Designing a minibinder against a bacterial signal transduction protein

Our target is a bacterial signal transduction protein, or possibly one domain of it: MIIEKLMSKPIVTVEMDDTLKVVKHIFERAKFHHLLVVEKDVLYGVISDRDLLKAISPHIGTPNETPHDTVTLNKRVHQIMTRKPITLPPQADVYAAISIFNLHSISCIPIVDDKRKPIGIVTWRDILRVIEENHNKKTLKK

We start from this 71-residue minibinder: SNEPSDEELRRLISFVEENGEAFFDPSKKTFLSRRLSADGLRALRALFRYYRANGDLDQFVRILWSFIASQ

All the structures and binding effects here are computed predictions, and none is an experimental measurement.

The site on the target has a helical part, carrying Lys21, Val22, His25, Ile26 and Arg29. Neighboring target loops supply the nonpolar Pro10, Ile11, Val12, Ala30 and Phe32, along with the polar Glu15, Asp18 and Thr19. The binder lays its third helix across this surface, from Asp39 to Asn54, and its fourth helix adds Ile63 and Phe67. Residues below belong to the binder unless assigned to the target. We compare each mutant with the working design, meaning the best one so far.

How does predicted affinity change with Y51V? It falls. Tyr51, on the third helix, only grazes the target's Ala30 and Phe32, yet with valine there the binder cannot be placed reliably. Such light contacts hardly explain the loss. Perhaps the aromatic ring supports the binder's own structure, or the branched valine suits a helix poorly. We keep tyrosine.

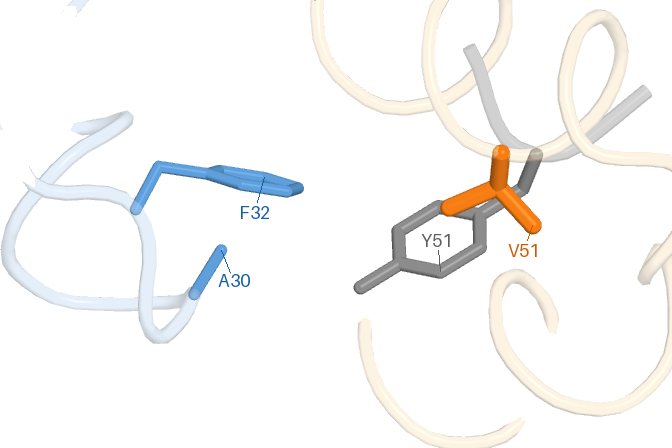
Y51V is overlaid on the working design's pose near target Ala30 and Phe32, with the old side chain gray, the new one orange and target residues blue. These views use one predicted model apiece and draw its polar contacts as dashes; the description keeps to bonds found in a majority of the models.

What's the likely effect of D39I+F67S? Likely a loss in binding. Asp39 hydrogen-bonds to the target's Thr19, forms a salt bridge with its Lys21, and rests against that lysine and its Val22. Phe67 lies against target His25 and Arg29. The mutant has no dependable pose. Isoleucine cannot make those polar bonds and serine offers little packing surface, so either mutation could be responsible.

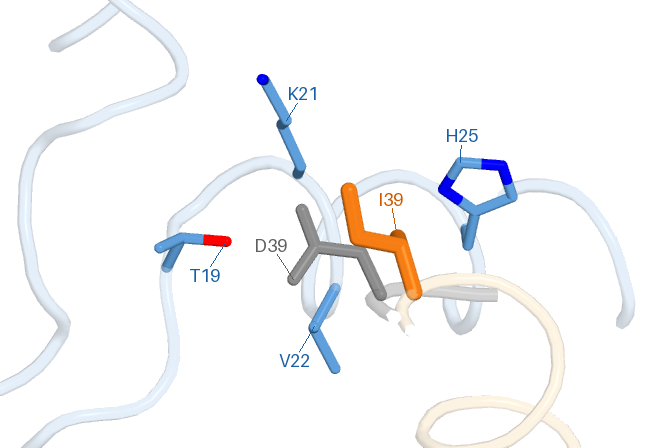
D39I is shown with target Thr19, Lys21, Val22 and His25.

Would ordering R42P+L47V give us a better binder than we have now? No, a worse one is predicted. Arg42 forms salt bridges with the target's Glu15 and Asp18 and touches its Val22, while Leu47 meets target Ile26. The mutant's placement is uncertain. Proline removes the charge and may distort the third helix, and valine has less reach than leucine, but we cannot separate these effects.

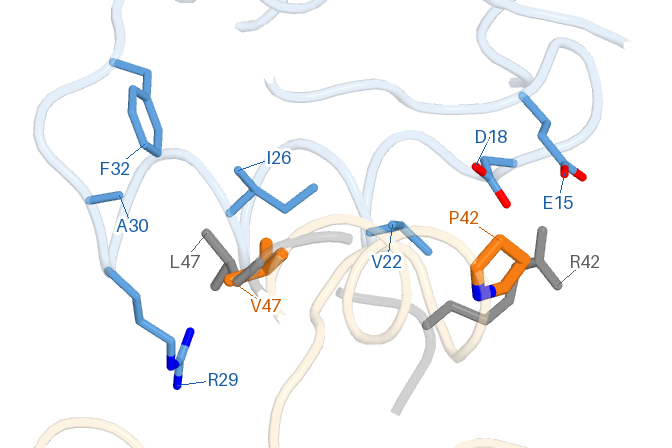
R42P+L47V is overlaid on the working design's pose with target Glu15, Asp18, Val22, Ile26, Arg29, Ala30 and Phe32.

If we make A46I+N54K, does binding suffer? No, it is predicted to improve greatly. In the middle of the third helix, Ala46 only brushes target Thr13 and Ile26, whereas Ile46 packs properly against that target isoleucine. Lys54 touches target Pro10, as Asn54 does. Filling a nonpolar gap at position 46 is a plausible explanation, although the two mutations arrive together and neither can claim the credit. Both enter the working design.

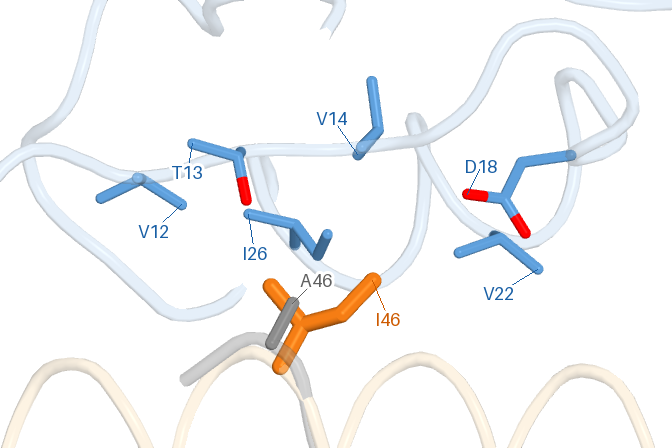
A46I is shown with target Val12, Thr13, Val14, Asp18, Val22 and Ile26.

What happens to predicted affinity with F23A? It rises. Position 23 lies in a binder loop, and neither phenylalanine nor alanine makes lasting contact with the target, so the interface contacts do not explain the gain. We carry F23A forward alongside A46I and N54K.

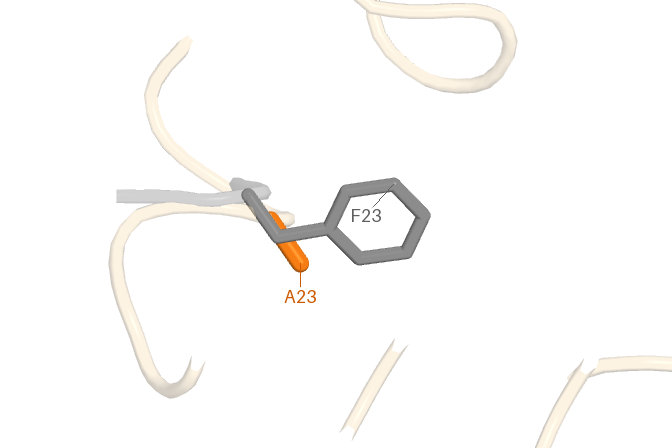
F23A is shown, with no target residue near enough to draw.

What should we expect from Y50F+Y51F? Likely no real change in binding. Tyr50, on the third helix, sits against the target's Pro10, Val12 and Phe32, and Phe50 keeps these partners while adding target Ile11. Phe51 gives up the tyrosine's faint touch on target Ala30. Both rings survive, and their hydroxyl groups appear dispensable. The working design stays as it is.

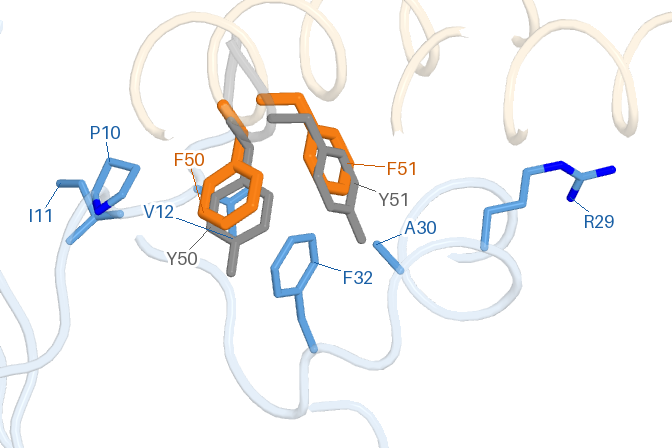
Y50F+Y51F is shown with target Pro10, Ile11, Val12, Arg29, Ala30 and Phe32.

Would D39L+R42H give us a better binder? No, the prediction is a far worse one. In the working design, Asp39 hydrogen-bonds to target Thr19, and Arg42 pairs with target Glu15 and Asp18. No convincing pose emerges for the mutant. Leucine is nonpolar, and histidine is shorter than arginine and mostly uncharged, so this end of the helix probably loses its polar attachments.

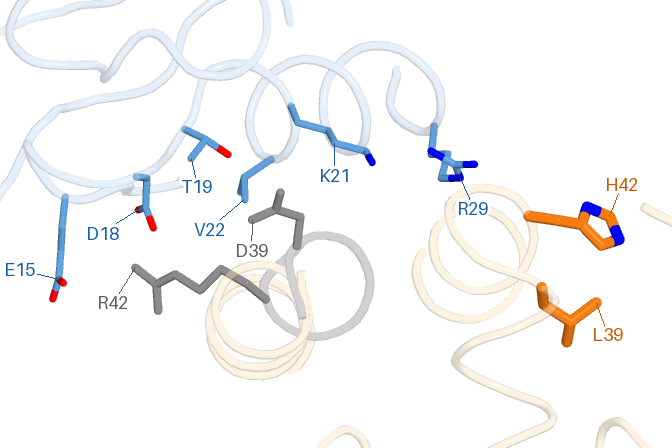
D39L+R42H is overlaid on the working design's pose with target Glu15, Asp18, Thr19, Lys21, Val22 and Arg29.

Would binding suffer with G40Y? Yes, predicted binding suffers badly. Gly40, on the third helix, just reaches the target's His25, and with tyrosine there the binder has no settled position. A faint contact need not mean spare room: glycine may fit because the helix passes too close to the target for a large side chain.

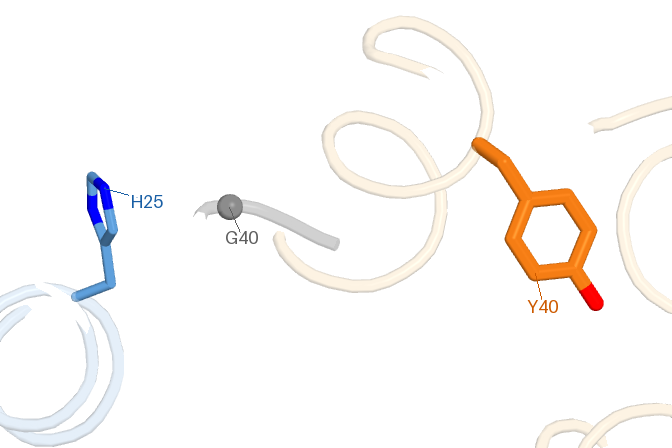
G40Y is overlaid on the working design's pose beside target His25.

Where does predicted affinity go with Y50L+K54E? It falls sharply. Leu50 still meets the target's Pro10, Val12 and Phe32, and Glu54 still meets its Pro10, so the contact partners alone do not account for the drop. Leucine may cover this patch less well than a flat ring, and the reversed charge at position 54 may also cost something.

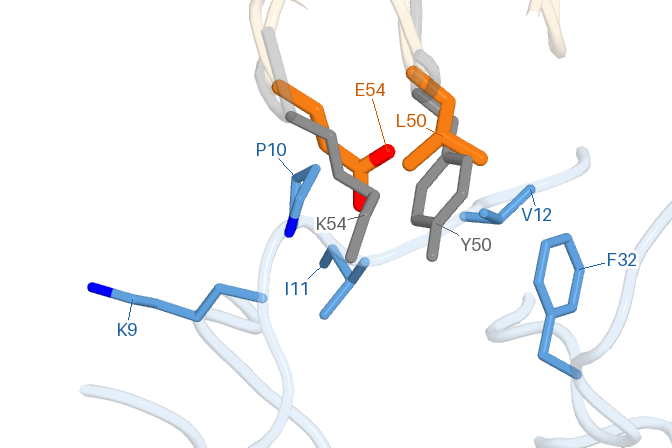
Y50L+K54E is shown with target Lys9, Pro10, Ile11, Val12 and Phe32.

What is A53I likely to do? A large loss in binding is expected. Ala53, on the third helix, rests against target Pro10, and the isoleucine mutant cannot be positioned with confidence. The alanine's methyl group probably fills the available space already, leaving a bigger, branched side chain to crowd the target loop.

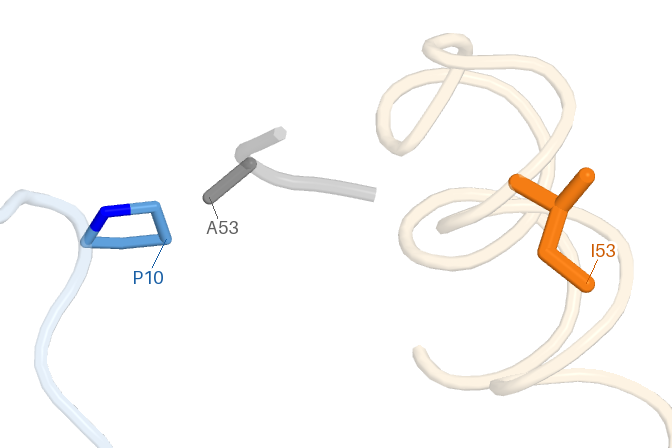
A53I is overlaid on the working design's pose beside target Pro10.

Would ordering Y50L+S70W improve on our binder? No, it is predicted to be worse. Leu50 keeps target Val12 and Phe32 but loses target Pro10. On the fourth helix, Ser70 skims target Arg29, while Trp70 finds no stable partner. Contacts do appear elsewhere: Asp39 packs against target Thr19, Leu47 reaches target Arg29, and Tyr51 hydrogen-bonds to that arginine's backbone. They evidently do not compensate. Loss of the ring at position 50 is again a suspect, though again it comes with another mutation.

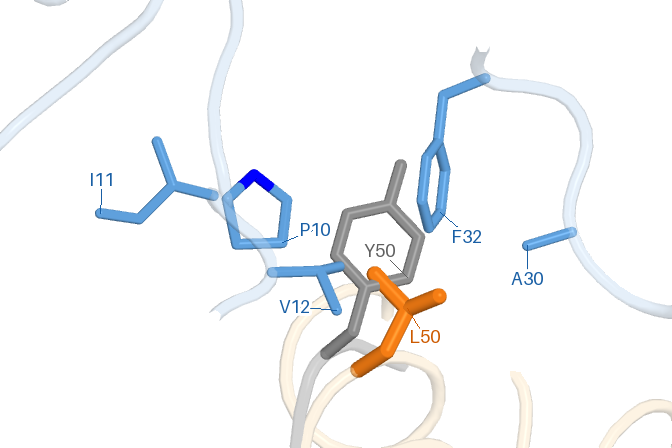
Y50L is shown with target Pro10, Ile11, Val12, Ala30 and Phe32.

If we make R42K+Y50F, is binding harmed? No, it is predicted to hold steady. Lys42 preserves the arginine's salt bridges to the target's Glu15 and Asp18 and the contact with its Val22, and also packs against that aspartate. Phe50 covers the same residues as tyrosine. A positive charge on a long side chain seems to be what counts at position 42. With nothing gained, we keep the working design.

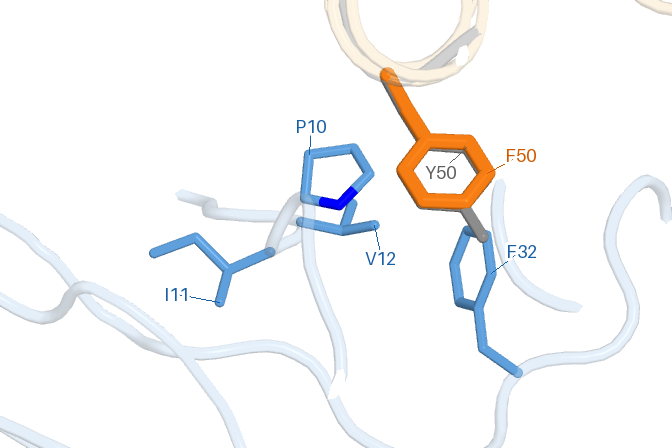
Y50F is shown with target Pro10, Ile11, Val12 and Phe32.

How does predicted affinity respond to D39L alone? It drops steeply. Asp39 hydrogen-bonds to the target's Thr19 while lying against its Lys21 and Val22, and the leucine mutant has no reliable pose. This mutation is therefore damaging even with Arg42 intact, plausibly because it removes both a hydrogen bond and a negative charge near the target's lysine.

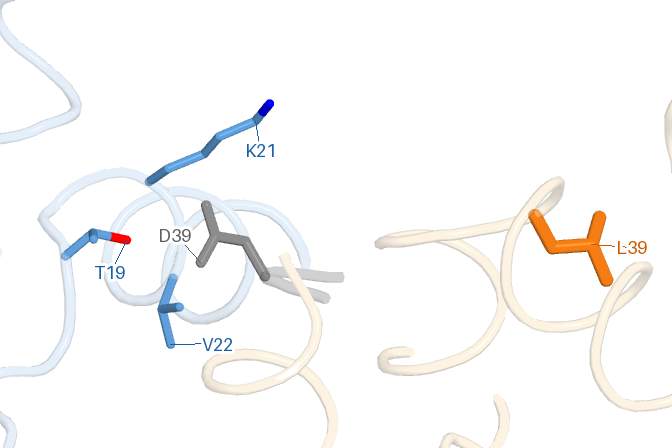
D39L is overlaid on the working design's pose with target Thr19, Lys21 and Val22.

What's the likely effect of F67M? Likely no real change in binding. On the fourth helix, methionine lies against target His25 and Arg29 just as phenylalanine does. This suggests that a sizeable nonpolar side chain is enough here, with or without a ring. Phe67 stays.

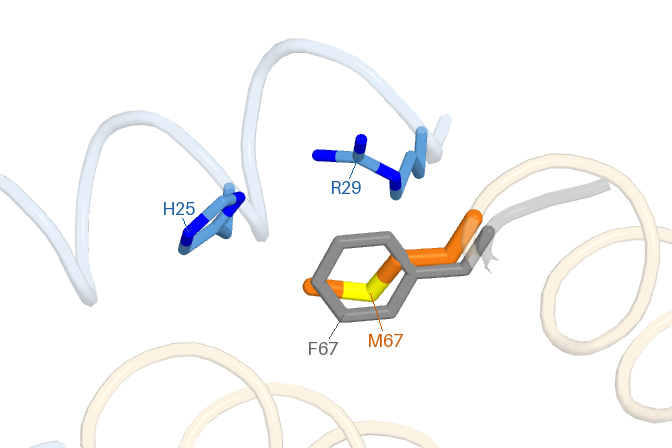
F67M is shown with target His25 and Arg29.

Would L47G get us a better binder? No, a worse one is expected. Leu47 nestles against the target's Ile26 and Phe32, whereas glycine holds no contact with the target. The mutation probably leaves a hollow in the nonpolar center of the interface, and glycine's flexibility may also loosen the third helix.

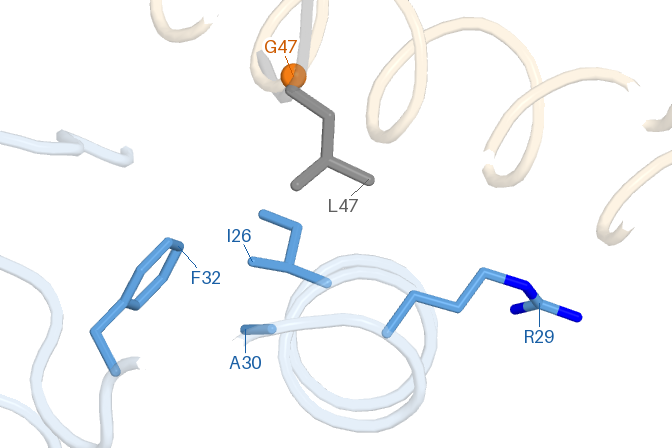
L47G is shown with target Ile26, Arg29, Ala30 and Phe32.

Does binding suffer if we make D39V? Yes, modelled binding weakens. Valine keeps the packing against the target's Lys21 and Val22 but cannot form the hydrogen bond to its Thr19. Together with the leucine and isoleucine mutants, this suggests that nonpolar contact cannot replace the aspartate's polar chemistry.

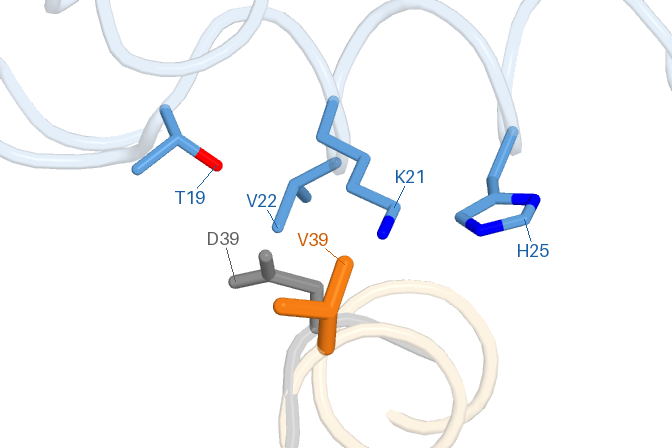
D39V is shown with target Thr19, Lys21, Val22 and His25.

What does V16F+Y50F do to predicted affinity? It holds steady. Position 16, on the first helix, has no persistent target contact as either valine or phenylalanine. Phe50 once more matches tyrosine against target Pro10, Val12 and Phe32, consistent with the ring doing the work. We adopt neither mutation.

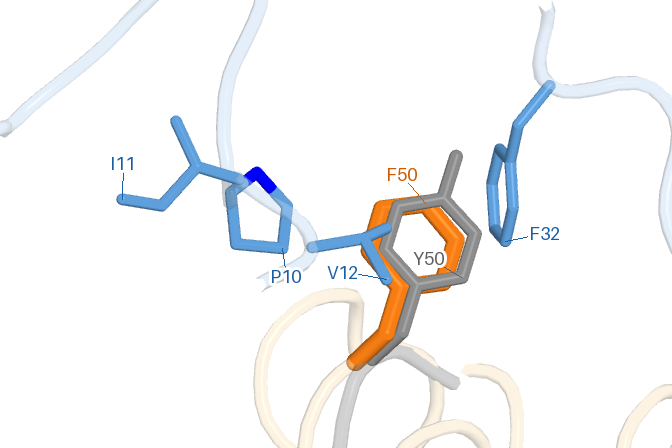
Y50F is shown with target Pro10, Ile11, Val12 and Phe32.

What is the likely result of A38I+G40E? A large predicted loss in binding. On the third helix, Ala38 has no regular target partner and Gly40 lightly touches target His25. The mutant cannot be placed with any certainty. Crowding at position 40 would fit both this result and G40Y, although a contribution from Ile38 cannot be excluded.

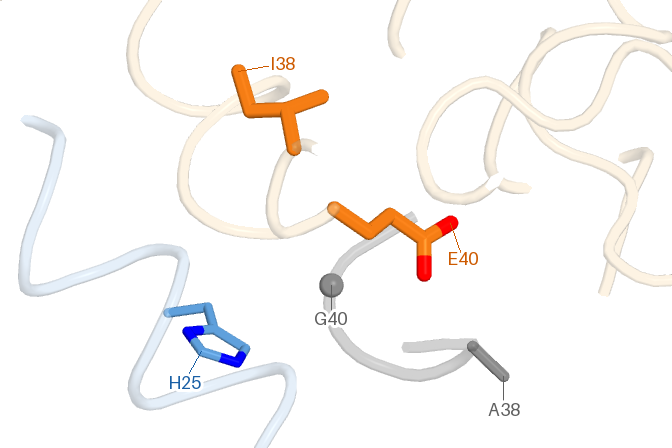
A38I+G40E is overlaid on the working design's pose beside target His25.

The best design overall carries F23A+A46I+N54K. It is predicted to bind far better than the start, and its interface is modelled with confidence. Here is its sequence: SNEPSDEELRRLISFVEENGEAAFDPSKKTFLSRRLSADGLRALRILFRYYRAKGDLDQFVRILWSFIASQ

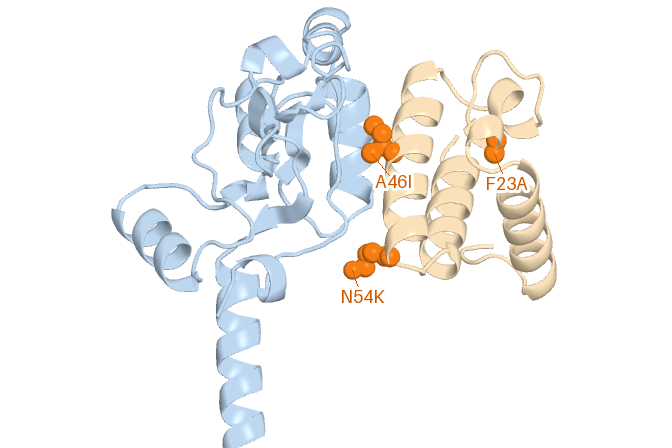
The whole final complex is shown with the target pale blue, the binder pale orange and the side chains changed by F23A+A46I+N54K as orange spheres.

So what does this target want from a binder? The predictions favor a helix with polar attachments at one end and nonpolar packing along the rest. At the polar end, they favor aspartate at position 39, hydrogen-bonded to target Thr19, and arginine or lysine at 42, paired with target Glu15 and Asp18. In the middle, they favor substantial nonpolar side chains, with Ile46 and Leu47 against target Ile26. An aromatic ring at 50, either tyrosine or phenylalanine, covers target Pro10, Val12 and Phe32, and a ring at 51 also seems preferred. Lys54 sits beside target Pro10, though its benefit is seen only together with Ile46. On the flank, Ala43 meets target His25, Ile63 meets target Arg29, and phenylalanine or methionine at 67 touches both. Away from the interface, alanine is favored over phenylalanine at 23.

The predictions argue against nonpolar replacements at 39, against stripping the side chain from 47, and against adding bulk at Gly40 or Ala53, where the fit appears tight already. Less directly, since the evidence comes from paired mutations, they also discourage proline or histidine at 42, leucine at 50 and glutamate at 54.